Scientist: An aspartate stands out on one helix of our target, a PIN domain-containing protein, where it sits among exposed leucines and other acidic residues.

The target sequence is MKLLVGTDILIDVALDRMPFSNDASLLLDKLEMRQADGFIAWHSLSNLYYICSSSVHDRKLKGYIKELLLFLSVSETTTKDAIHALDLNVGDFEDAMQISAAISCKADYMVTRNIRDFKHSPVPAYLPGEMIGIIDRNL

The starting minibinder is EEYRQNLAVRAFELLKKIKAGEKVSPEEMKNYERFKPYLEDVMKVVGLSEEEVVKMSTKQFEAVFEEYAEIIKERRKQ

Structure prediction before any mutation:
Amino acid sequence: MKLLVGTDILIDVALDRMPFSNDASLLLDKLEMRQADGFIAWHSLSNLYYICSSSVHDRKLKGYIKELLLFLSVSETTTKDAIHALDLNVGDFEDAMQISAAISCKADYMVTRNIRDFKHSPVPAYLPGEMIGIIDRNL
Amino acid sequence: EEYRQNLAVRAFELLKKIKAGEKVSPEEMKNYERFKPYLEDVMKVVGLSEEEVVKMSTKQFEAVFEEYAEIIKERRKQ
């Protein structure tokens, strides 16, 4: 089972944003345990870094990203995937780029807090808590 | 390690609240039960009792977690 992890999930953990960090942290631990195959979009790393950099020291933030990349794979995307994202009927272009990345890695699901923004995504999106339930039932 | 630390610290804070006899909501108790295994693993690996843990500040527990994380990393090398 392949999951594309939303940028917001990574940020929630990095900043320990409550109450959202609880399920986000548990989800990342399950992905590190290889209970599902986790993917991220390439641009999500940039957004994570710059959103968190005013609150988290560079060394700690890069350390967090390095640890994530031990078990999360960057979805392989090229010019064609960026063009595809422009053609998606999604209000937020950053979200469209995540959907395009999910399609490219053949993700079964996306995980995000903003499921409304992804309601027209060809890849189904779930809340972290819902996704934990799905992972646990498939063990 | 950041996400496991978040969960262990959450369970630690809830344990202290429970042992102090403070009110704990149903949602907090649910979270304690979900996150308790992460705290218990830290305690087991480092060799700490509940009595020792509840006397710690959050900063002290975070230092304990860093010790735990180093032990786990060393075990994975082997």
């Amino acid at each position: 089972m392949k999951l594309l992890v939303g940028t917001d999930i990574l940020i929630d953990v990095a900043l320990d944003r409550m109450p959202f960090s609880n399920d986000a942290s548990l989800l990342l631990d399950k992905l590190e345990m290889r209970q599902a195959d986790g993917f991220i979009a390439w641009h999500s790393l940039s957004n994570l870094y710059y959103i968190c950099s005013s609150s988290v020291h560079d060394r700690k933030l890069k350390g967090y990203i390095k640890e994530l990349l031990l078990f999360l794979s960057v979805s392989e995307t090229t010019t064609k995937d960026a063009i595809h994202a422009l053609d998606l009927n999604v209000g937020d272009f950053e979200d469209a780029m995540q959907i395009s990345a999910a399609i490219s890695c053949k993700a079964d699901y996306m995980v995000t807090r903003n499921i409304r923004d992804f309601k027209h995504s060809p890849v189904p999106a779930y809340l972290p808590g819902e996704m934990i339930g799905i992972i646990d039932r498939n063990l | 390690e950041e996400y496991r630390q978040n969960l262990a610290v959450r369970a630690f804070e809830l344990l202290k609240k429970i042992k102090a006899g403070e009110k704990v909501s149903p949602e907090e108790m649910k979270n304690y039960e979900r996150f308790k295994p992460y705290l218990e693993d830290v305690m087991k690996v480092v060799g700490l009792s509940e009595e020792e843990v509840v006397k710690m500040s959050t900063k002290q527990f975070e230092a304990v977690f860093e010790e735990y994380a180093e032990i786990i990393k060393e075990r994975r090398k082997q």

How do they meet?

Colleague: That aspartate is target Asp29, surrounded by Tyr3 and Arg4 from the binder's first helix and Tyr38 from its second. All structures and binding outcomes here are computational estimates, and none has been measured.

Scientist: The first round changes the binder with Arg4→Lys, Arg34→Glu and Tyr38→Gly. What happens?

Colleague: Predicted binding is reduced, so the starting design remains the parent, our best so far. In it, Arg4 forms salt bridges with target Asp29 and Glu32, Arg34 pairs with target Asp23, and Tyr38 rests against target Leu26 and Asp29. The variant cannot be placed reliably. Reversing a charge and removing a ring could both hurt.

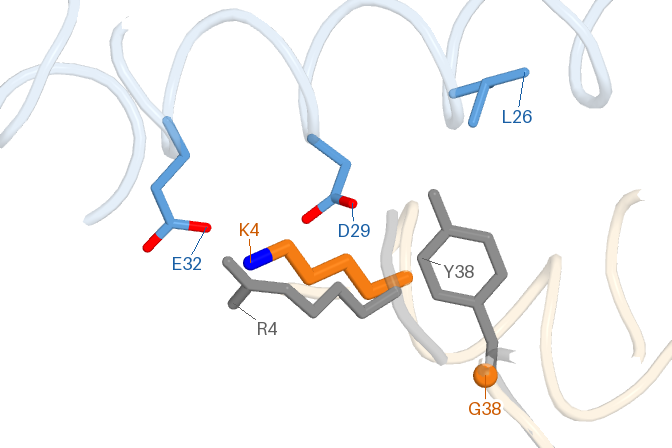
Tyr38→Gly and Arg4→Lys overlaid on the parent's pose, with old side chains gray, new ones orange, and target Leu26, Asp29 and Glu32 blue. In every panel, a dashed line is a polar contact in that particular model; the description keeps to bonds found in a majority of the models.

Scientist: What about Arg4→Gln, Leu7→Glu and Arg10→Tyr, all in the first helix?

Colleague: That is a poorer predicted binder, with no dependable pose. The parent's Leu7 lies against target Ser25 and Leu26, while Arg10 pairs with target Asp16 and touches Met18. Removing positive charges and adding a negative one probably suits this acidic surface badly.

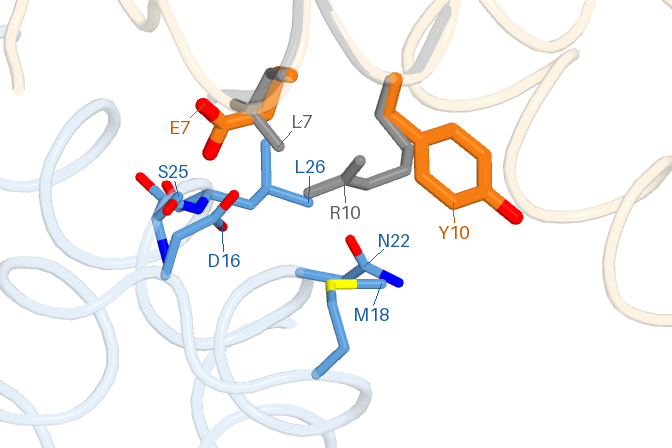
Arg10→Tyr and Leu7→Glu overlaid on the parent's pose, with target Asp16, Met18 and Leu26.

Scientist: And Tyr3→His alone?

Colleague: It comes out far ahead in the prediction and becomes the parent. Histidine keeps tyrosine's packing against target Ser25, Leu28, Asp29 and Phe71. It also hydrogen-bonds to target Glu32 as before, but no longer packs against it. The smaller ring may fit more comfortably, though the contacts hardly explain so large a gain, especially as binder Glu2 loses its salt bridge to target Lys60.

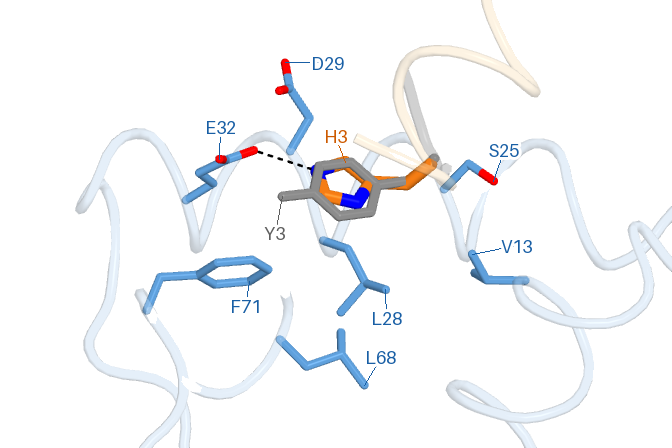
Tyr3→His among target Ser25, Leu28, Asp29, Glu32 and Phe71.

Scientist: What does Tyr38→Gly do by itself?

Colleague: Predicted binding is greatly reduced, and the binder's placement becomes uncertain. The tyrosine covers target Leu26 and Asp29 and hydrogen-bonds to that aspartate. Glycine has no side chain to do either job, and may also loosen the helix.

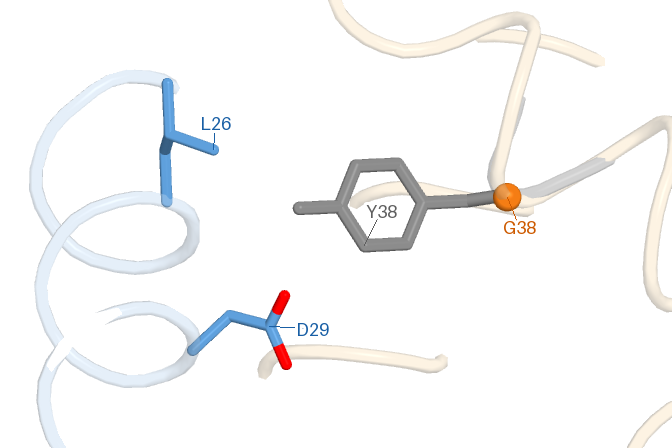
Tyr38→Gly overlaid on the parent's pose, beside target Leu26 and Asp29.

Scientist: How do Asn6→Gln, Lys59→Glu and Glu67→Lys fare?

Colleague: They come out behind in the prediction. Binder Asn6 hydrogen-bonds to target Ser21, Ser25 and the backbone of Val13. The longer glutamine loses the Ser21 bond, which may matter, although binder Phe35 gains contact with target Leu26. The other substitutions, in the fourth helix, make no lasting target contact but could still contribute.

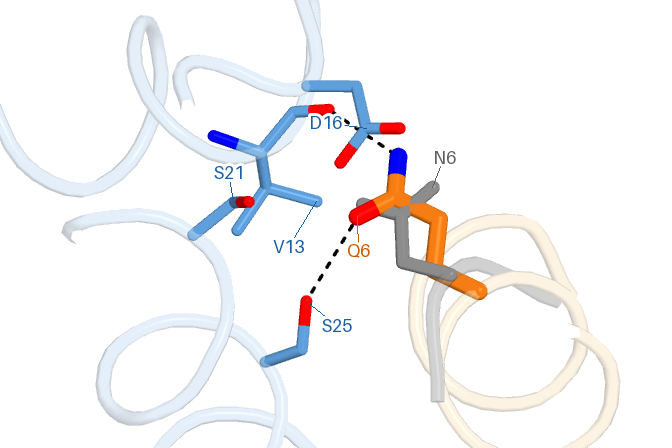
Asn6→Gln with target Val13, Asp16, Ser21 and Ser25.

Scientist: Next come Glu1→Met, Val9→Lys and Glu67→Lys.

Colleague: Predicted binding is improved, and all three carry forward. In the parent, binder Glu1 sits near the like charge of target Glu67. Methionine removes that charge, and a backbone hydrogen bond forms there, though binder Arg4 stops packing against target Asp29. Relief of repulsion is plausible but not isolated, since the new lysines also make the binder less negative without steadily touching the target.

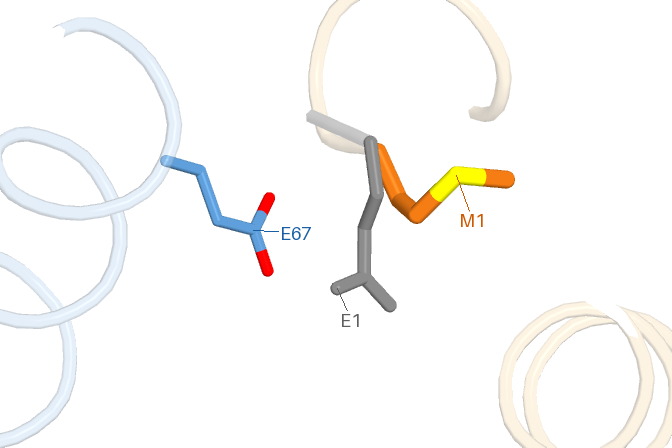
Glu1→Met beside target Glu67.

Scientist: What follows from Glu2→Val, Arg10→Pro and Asn31→Leu?

Colleague: A much poorer predicted binder. Val2 keeps contact with target Tyr64 and adds Val13, while binder position 31 still only grazes target Asn22. Pro10, however, gives up arginine's hold on target Asp16 and Met18, and binder Asn6 loses its bond to target Ser21. Proline lacks the backbone hydrogen that a helix needs, so it may distort this stretch.

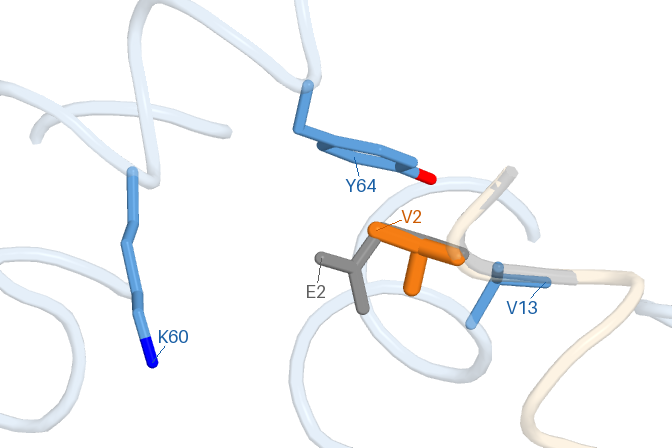
Glu2→Val with target Val13, Lys60 and Tyr64.

Scientist: And Met1→Lys, Leu7→Tyr and Tyr38→Gly?

Colleague: This variant falls far behind in the prediction, with no trustworthy pose. Losing Tyr38 is already damaging alone. That leaves it unclear whether Lys1 can keep the backbone bond to target Glu67, or whether a bulky Tyr7 fits against target Ser25 and Leu26.

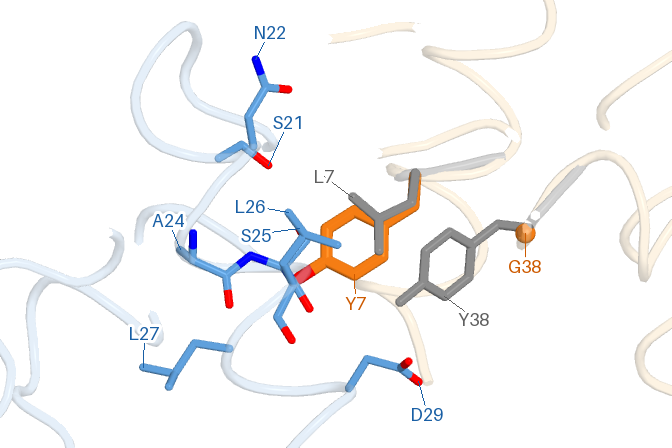
Leu7→Tyr and Tyr38→Gly overlaid on the parent's pose, with target Ser25, Leu26 and Asp29.

Scientist: What about Met1→Asn, Arg4→His and Asn6→His?

Colleague: Predicted binding is sharply reduced. Asn1 loses the backbone bond to target Glu67. His4 offers target Asp29 and Glu32 hydrogen bonds in place of salt bridges, and His6 no longer bonds to target Ser21 or Ser25. The parent's fourth-helix salt bridges also disappear, Lys73 to target Glu67 and Arg76 to target Glu32. The cost may be spread across these losses.

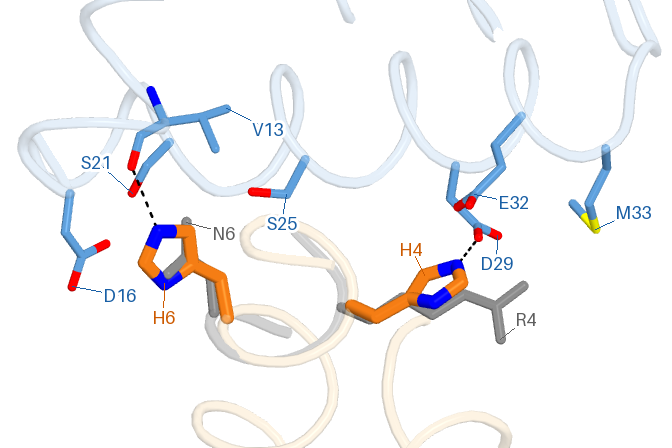
Asn6→His and Arg4→His with target Val13, Ser21, Ser25, Asp29 and Glu32.

Scientist: In the second helix, how do Arg34→Met and Tyr38→Glu turn out?

Colleague: They make a far poorer predicted binder. Met34 touches target Leu26 but gives up the salt bridge to Asp23, and Glu38 puts a negative charge beside target Asp29, probably repelling it. Binder Arg4 loses its bridge to that aspartate, and Met1 its backbone bond. New contacts from binder Leu7 to target Asp29 and binder Lys9 to target Asp16 do not compensate.

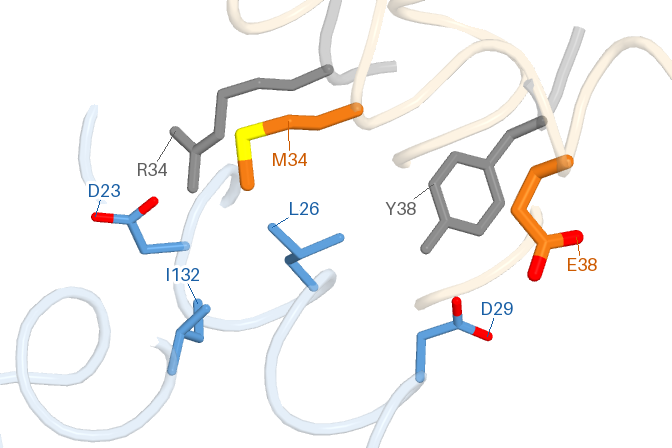
Tyr38→Glu and Arg34→Met with target Asp23, Leu26 and Asp29.

Scientist: What happens with Glu2→Asp and Asn6→Asp?

Colleague: Predicted binding drops steeply, and no reliable pose emerges. Aspartate resembles asparagine in shape, but its charged side chain cannot donate a hydrogen bond to the backbone of target Val13, and it would sit near target Asp16. That is a likely cost, though shortening binder Glu2 could also weaken its contact with target Tyr64.

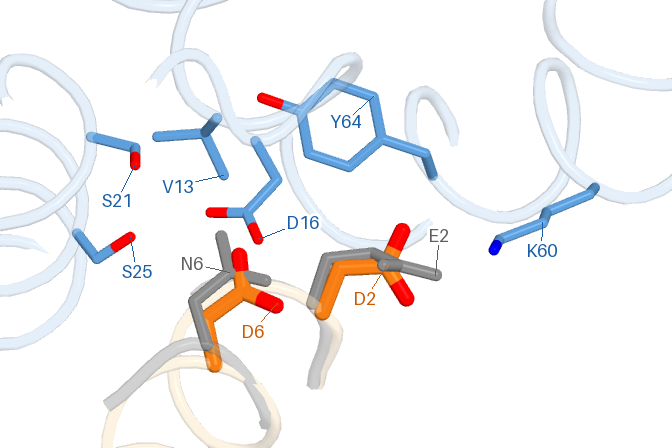
Asn6→Asp and Glu2→Asp with target Val13, Asp16, Ser21, Ser25 and Tyr64.

Scientist: And His3→Asn, Asn6→His and Leu7→Gln?

Colleague: They come out far behind in the prediction. The parent's residues at these positions all meet around target Ser25, with His3 also reaching target Phe71 and Leu7 reaching target Leu26. Lost packing and crowding at position 6 are possible causes, but the variant's pose is too uncertain to tell.

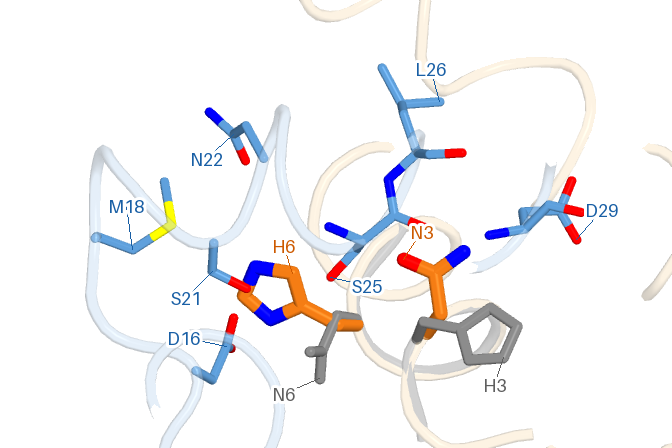
His3→Asn and Asn6→His overlaid on the parent's pose, with target Asp16, Ser21, Ser25 and Asp29.

Scientist: The next round has Tyr38→Val and Arg76→Asn.

Colleague: Predicted binding is reduced. Val38 only brushes target Asp29, without tyrosine's hydrogen bond or its contact with target Leu26. Target Glu32 loses its salt bridges to binder positions 76 and 4, although binder Leu7 gains contact with target Asp29. Valine seems too short, but its effect cannot be separated from the lost charge.

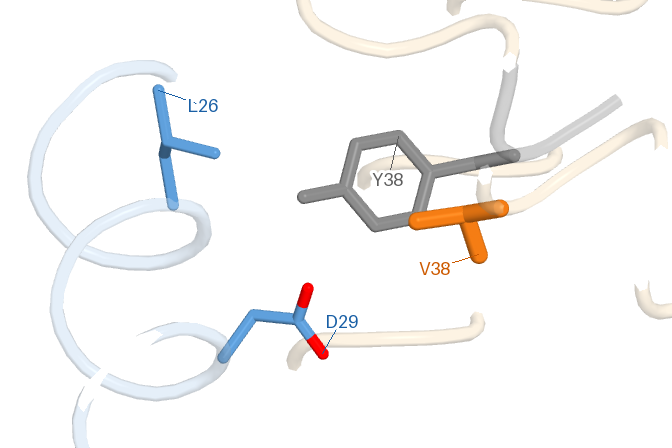
Tyr38→Val beside target Leu26 and Asp29.

Scientist: What about Glu2→Leu and Val24→Leu?

Colleague: That is a better predicted binder, and it becomes the parent. Leu2 keeps the contact with target Tyr64 and reaches Ala14 as well, suggesting that this patch suits a nonpolar side chain. Binder position 24 lies in a loop with no lasting target contact before or after, so Leu2 is the likelier contributor, though neither is tested alone.

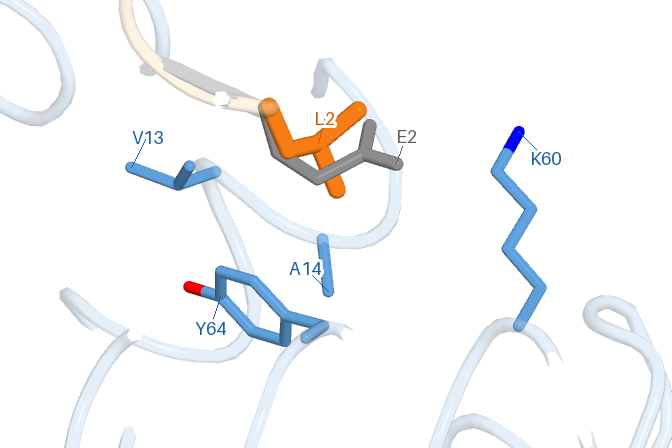
Glu2→Leu with target Val13, Ala14, Lys60 and Tyr64.

Scientist: And Gln5→Leu?

Colleague: Predicted binding is essentially unchanged, so the parent stays. Although position 5 lies between interface residues in the first helix, neither side chain steadily engages the target. The leucine apparently has nothing there to cover.

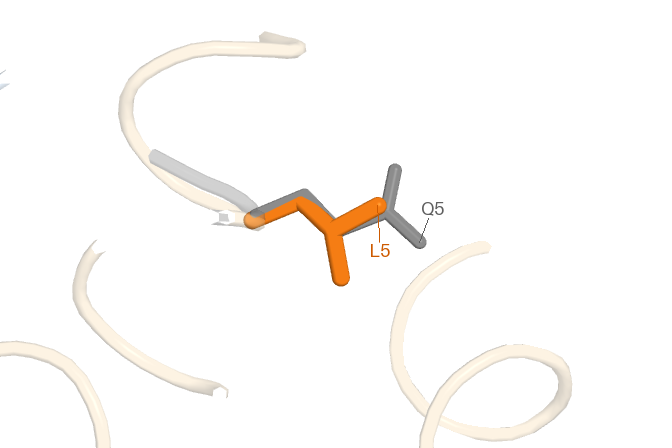
Gln5→Leu, with no target residue near enough to draw.

Scientist: How do Glu13→Gln, Glu33→Arg and Ile72→Met fare?

Colleague: They come out about level in the prediction and are not kept. None of these positions holds a target contact before or after. Elsewhere, binder Lys9 gains a salt bridge to target Asp16 and binder Arg34 touches target Leu26, while binder Arg76 loses its bridge to target Glu32. Those shifts may cancel or simply matter little.

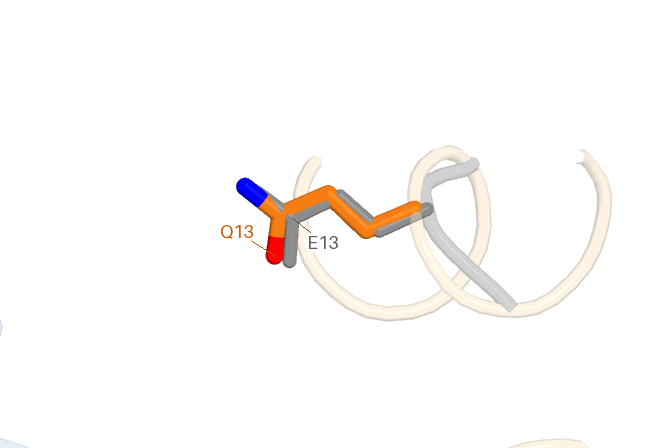
Glu13→Gln, with no target residue close enough to show.

Scientist: What do Leu2→Glu, Asn6→Gln and Arg76→Ala give?

Colleague: A much poorer predicted binder. Glu2 loses the packing against target Ala14, Gln6 again misses target Ser21, and Ala76 cannot pair with target Glu32. Binder Lys73 also loses its bridge to target Glu67. Both Gln6 variants fall behind, which hints that length matters there, but both carry other substitutions.

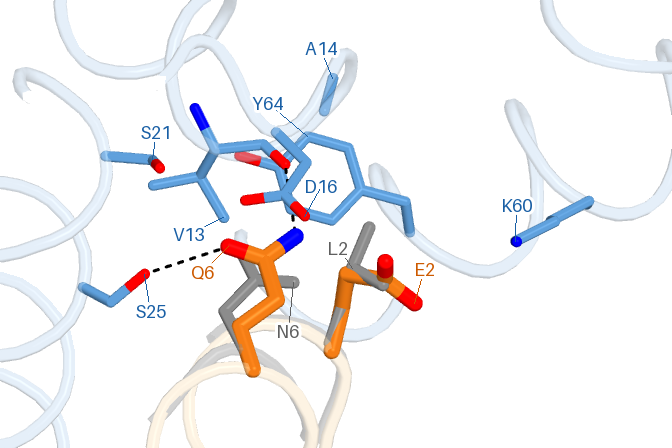
Asn6→Gln and Leu2→Glu with target Val13, Ala14, Ser21, Ser25 and Tyr64.

Scientist: And Arg10→His with Lys30→Glu?

Colleague: Predicted binding is reduced. In this parent, Arg10 pairs with target Asp16, lies against Met18 and hydrogen-bonds to Asn22. The shorter, mostly neutral histidine keeps only the Met18 contact, a plausible reason for the decline. Binder position 30 has no steady partner either way, though its charge reversal could contribute.

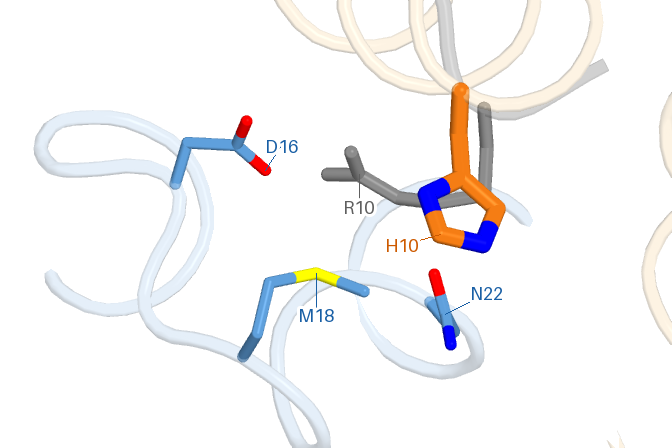
Arg10→His with target Asp16, Met18 and Asn22.

Scientist: Which design is best overall?

Colleague: The parent carrying Glu1→Met, Glu2→Leu, Tyr3→His, Val9→Lys, Val24→Leu and Glu67→Lys. It is a far better predicted binder than the start, and its interface is modelled with confidence.

Its sequence is MLHRQNLAKRAFELLKKIKAGEKLSPEEMKNYERFKPYLEDVMKVVGLSEEEVVKMSTKQFEAVFEKYAEIIKERRKQ

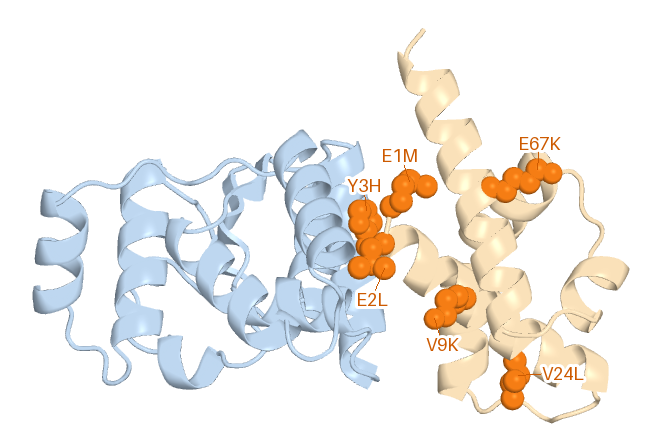
The whole final complex, with the target pale blue, the binder pale orange and side chains that differ from the start as orange spheres.

Scientist: So what does this target want from a binder?

Colleague: The clearest evidence comes from single substitutions. The predictions favor histidine over tyrosine at binder position 3, against target Leu28 and Phe71, and they favor keeping Tyr38 across target Leu26 and Asp29.

The combined substitutions point, less certainly, to a neutral Met1 beside target Glu67, a nonpolar Leu2 against target Ala14 and Tyr64, and Leu7 against target Leu26. Position 6 seems to need asparagine's short amide to join target Val13, Ser21 and Ser25. Long, positive side chains appear to suit the target's acids: binder Arg4 meets Asp29 and Glu32, Arg10 meets Asp16, Arg34 meets Asp23, Lys73 meets Glu67, and Arg76 meets Glu32.

The predictions argue against placing acids opposite those acids, replacing the arginines with shorter side chains, or putting glycine or proline at helical positions that carry the interface.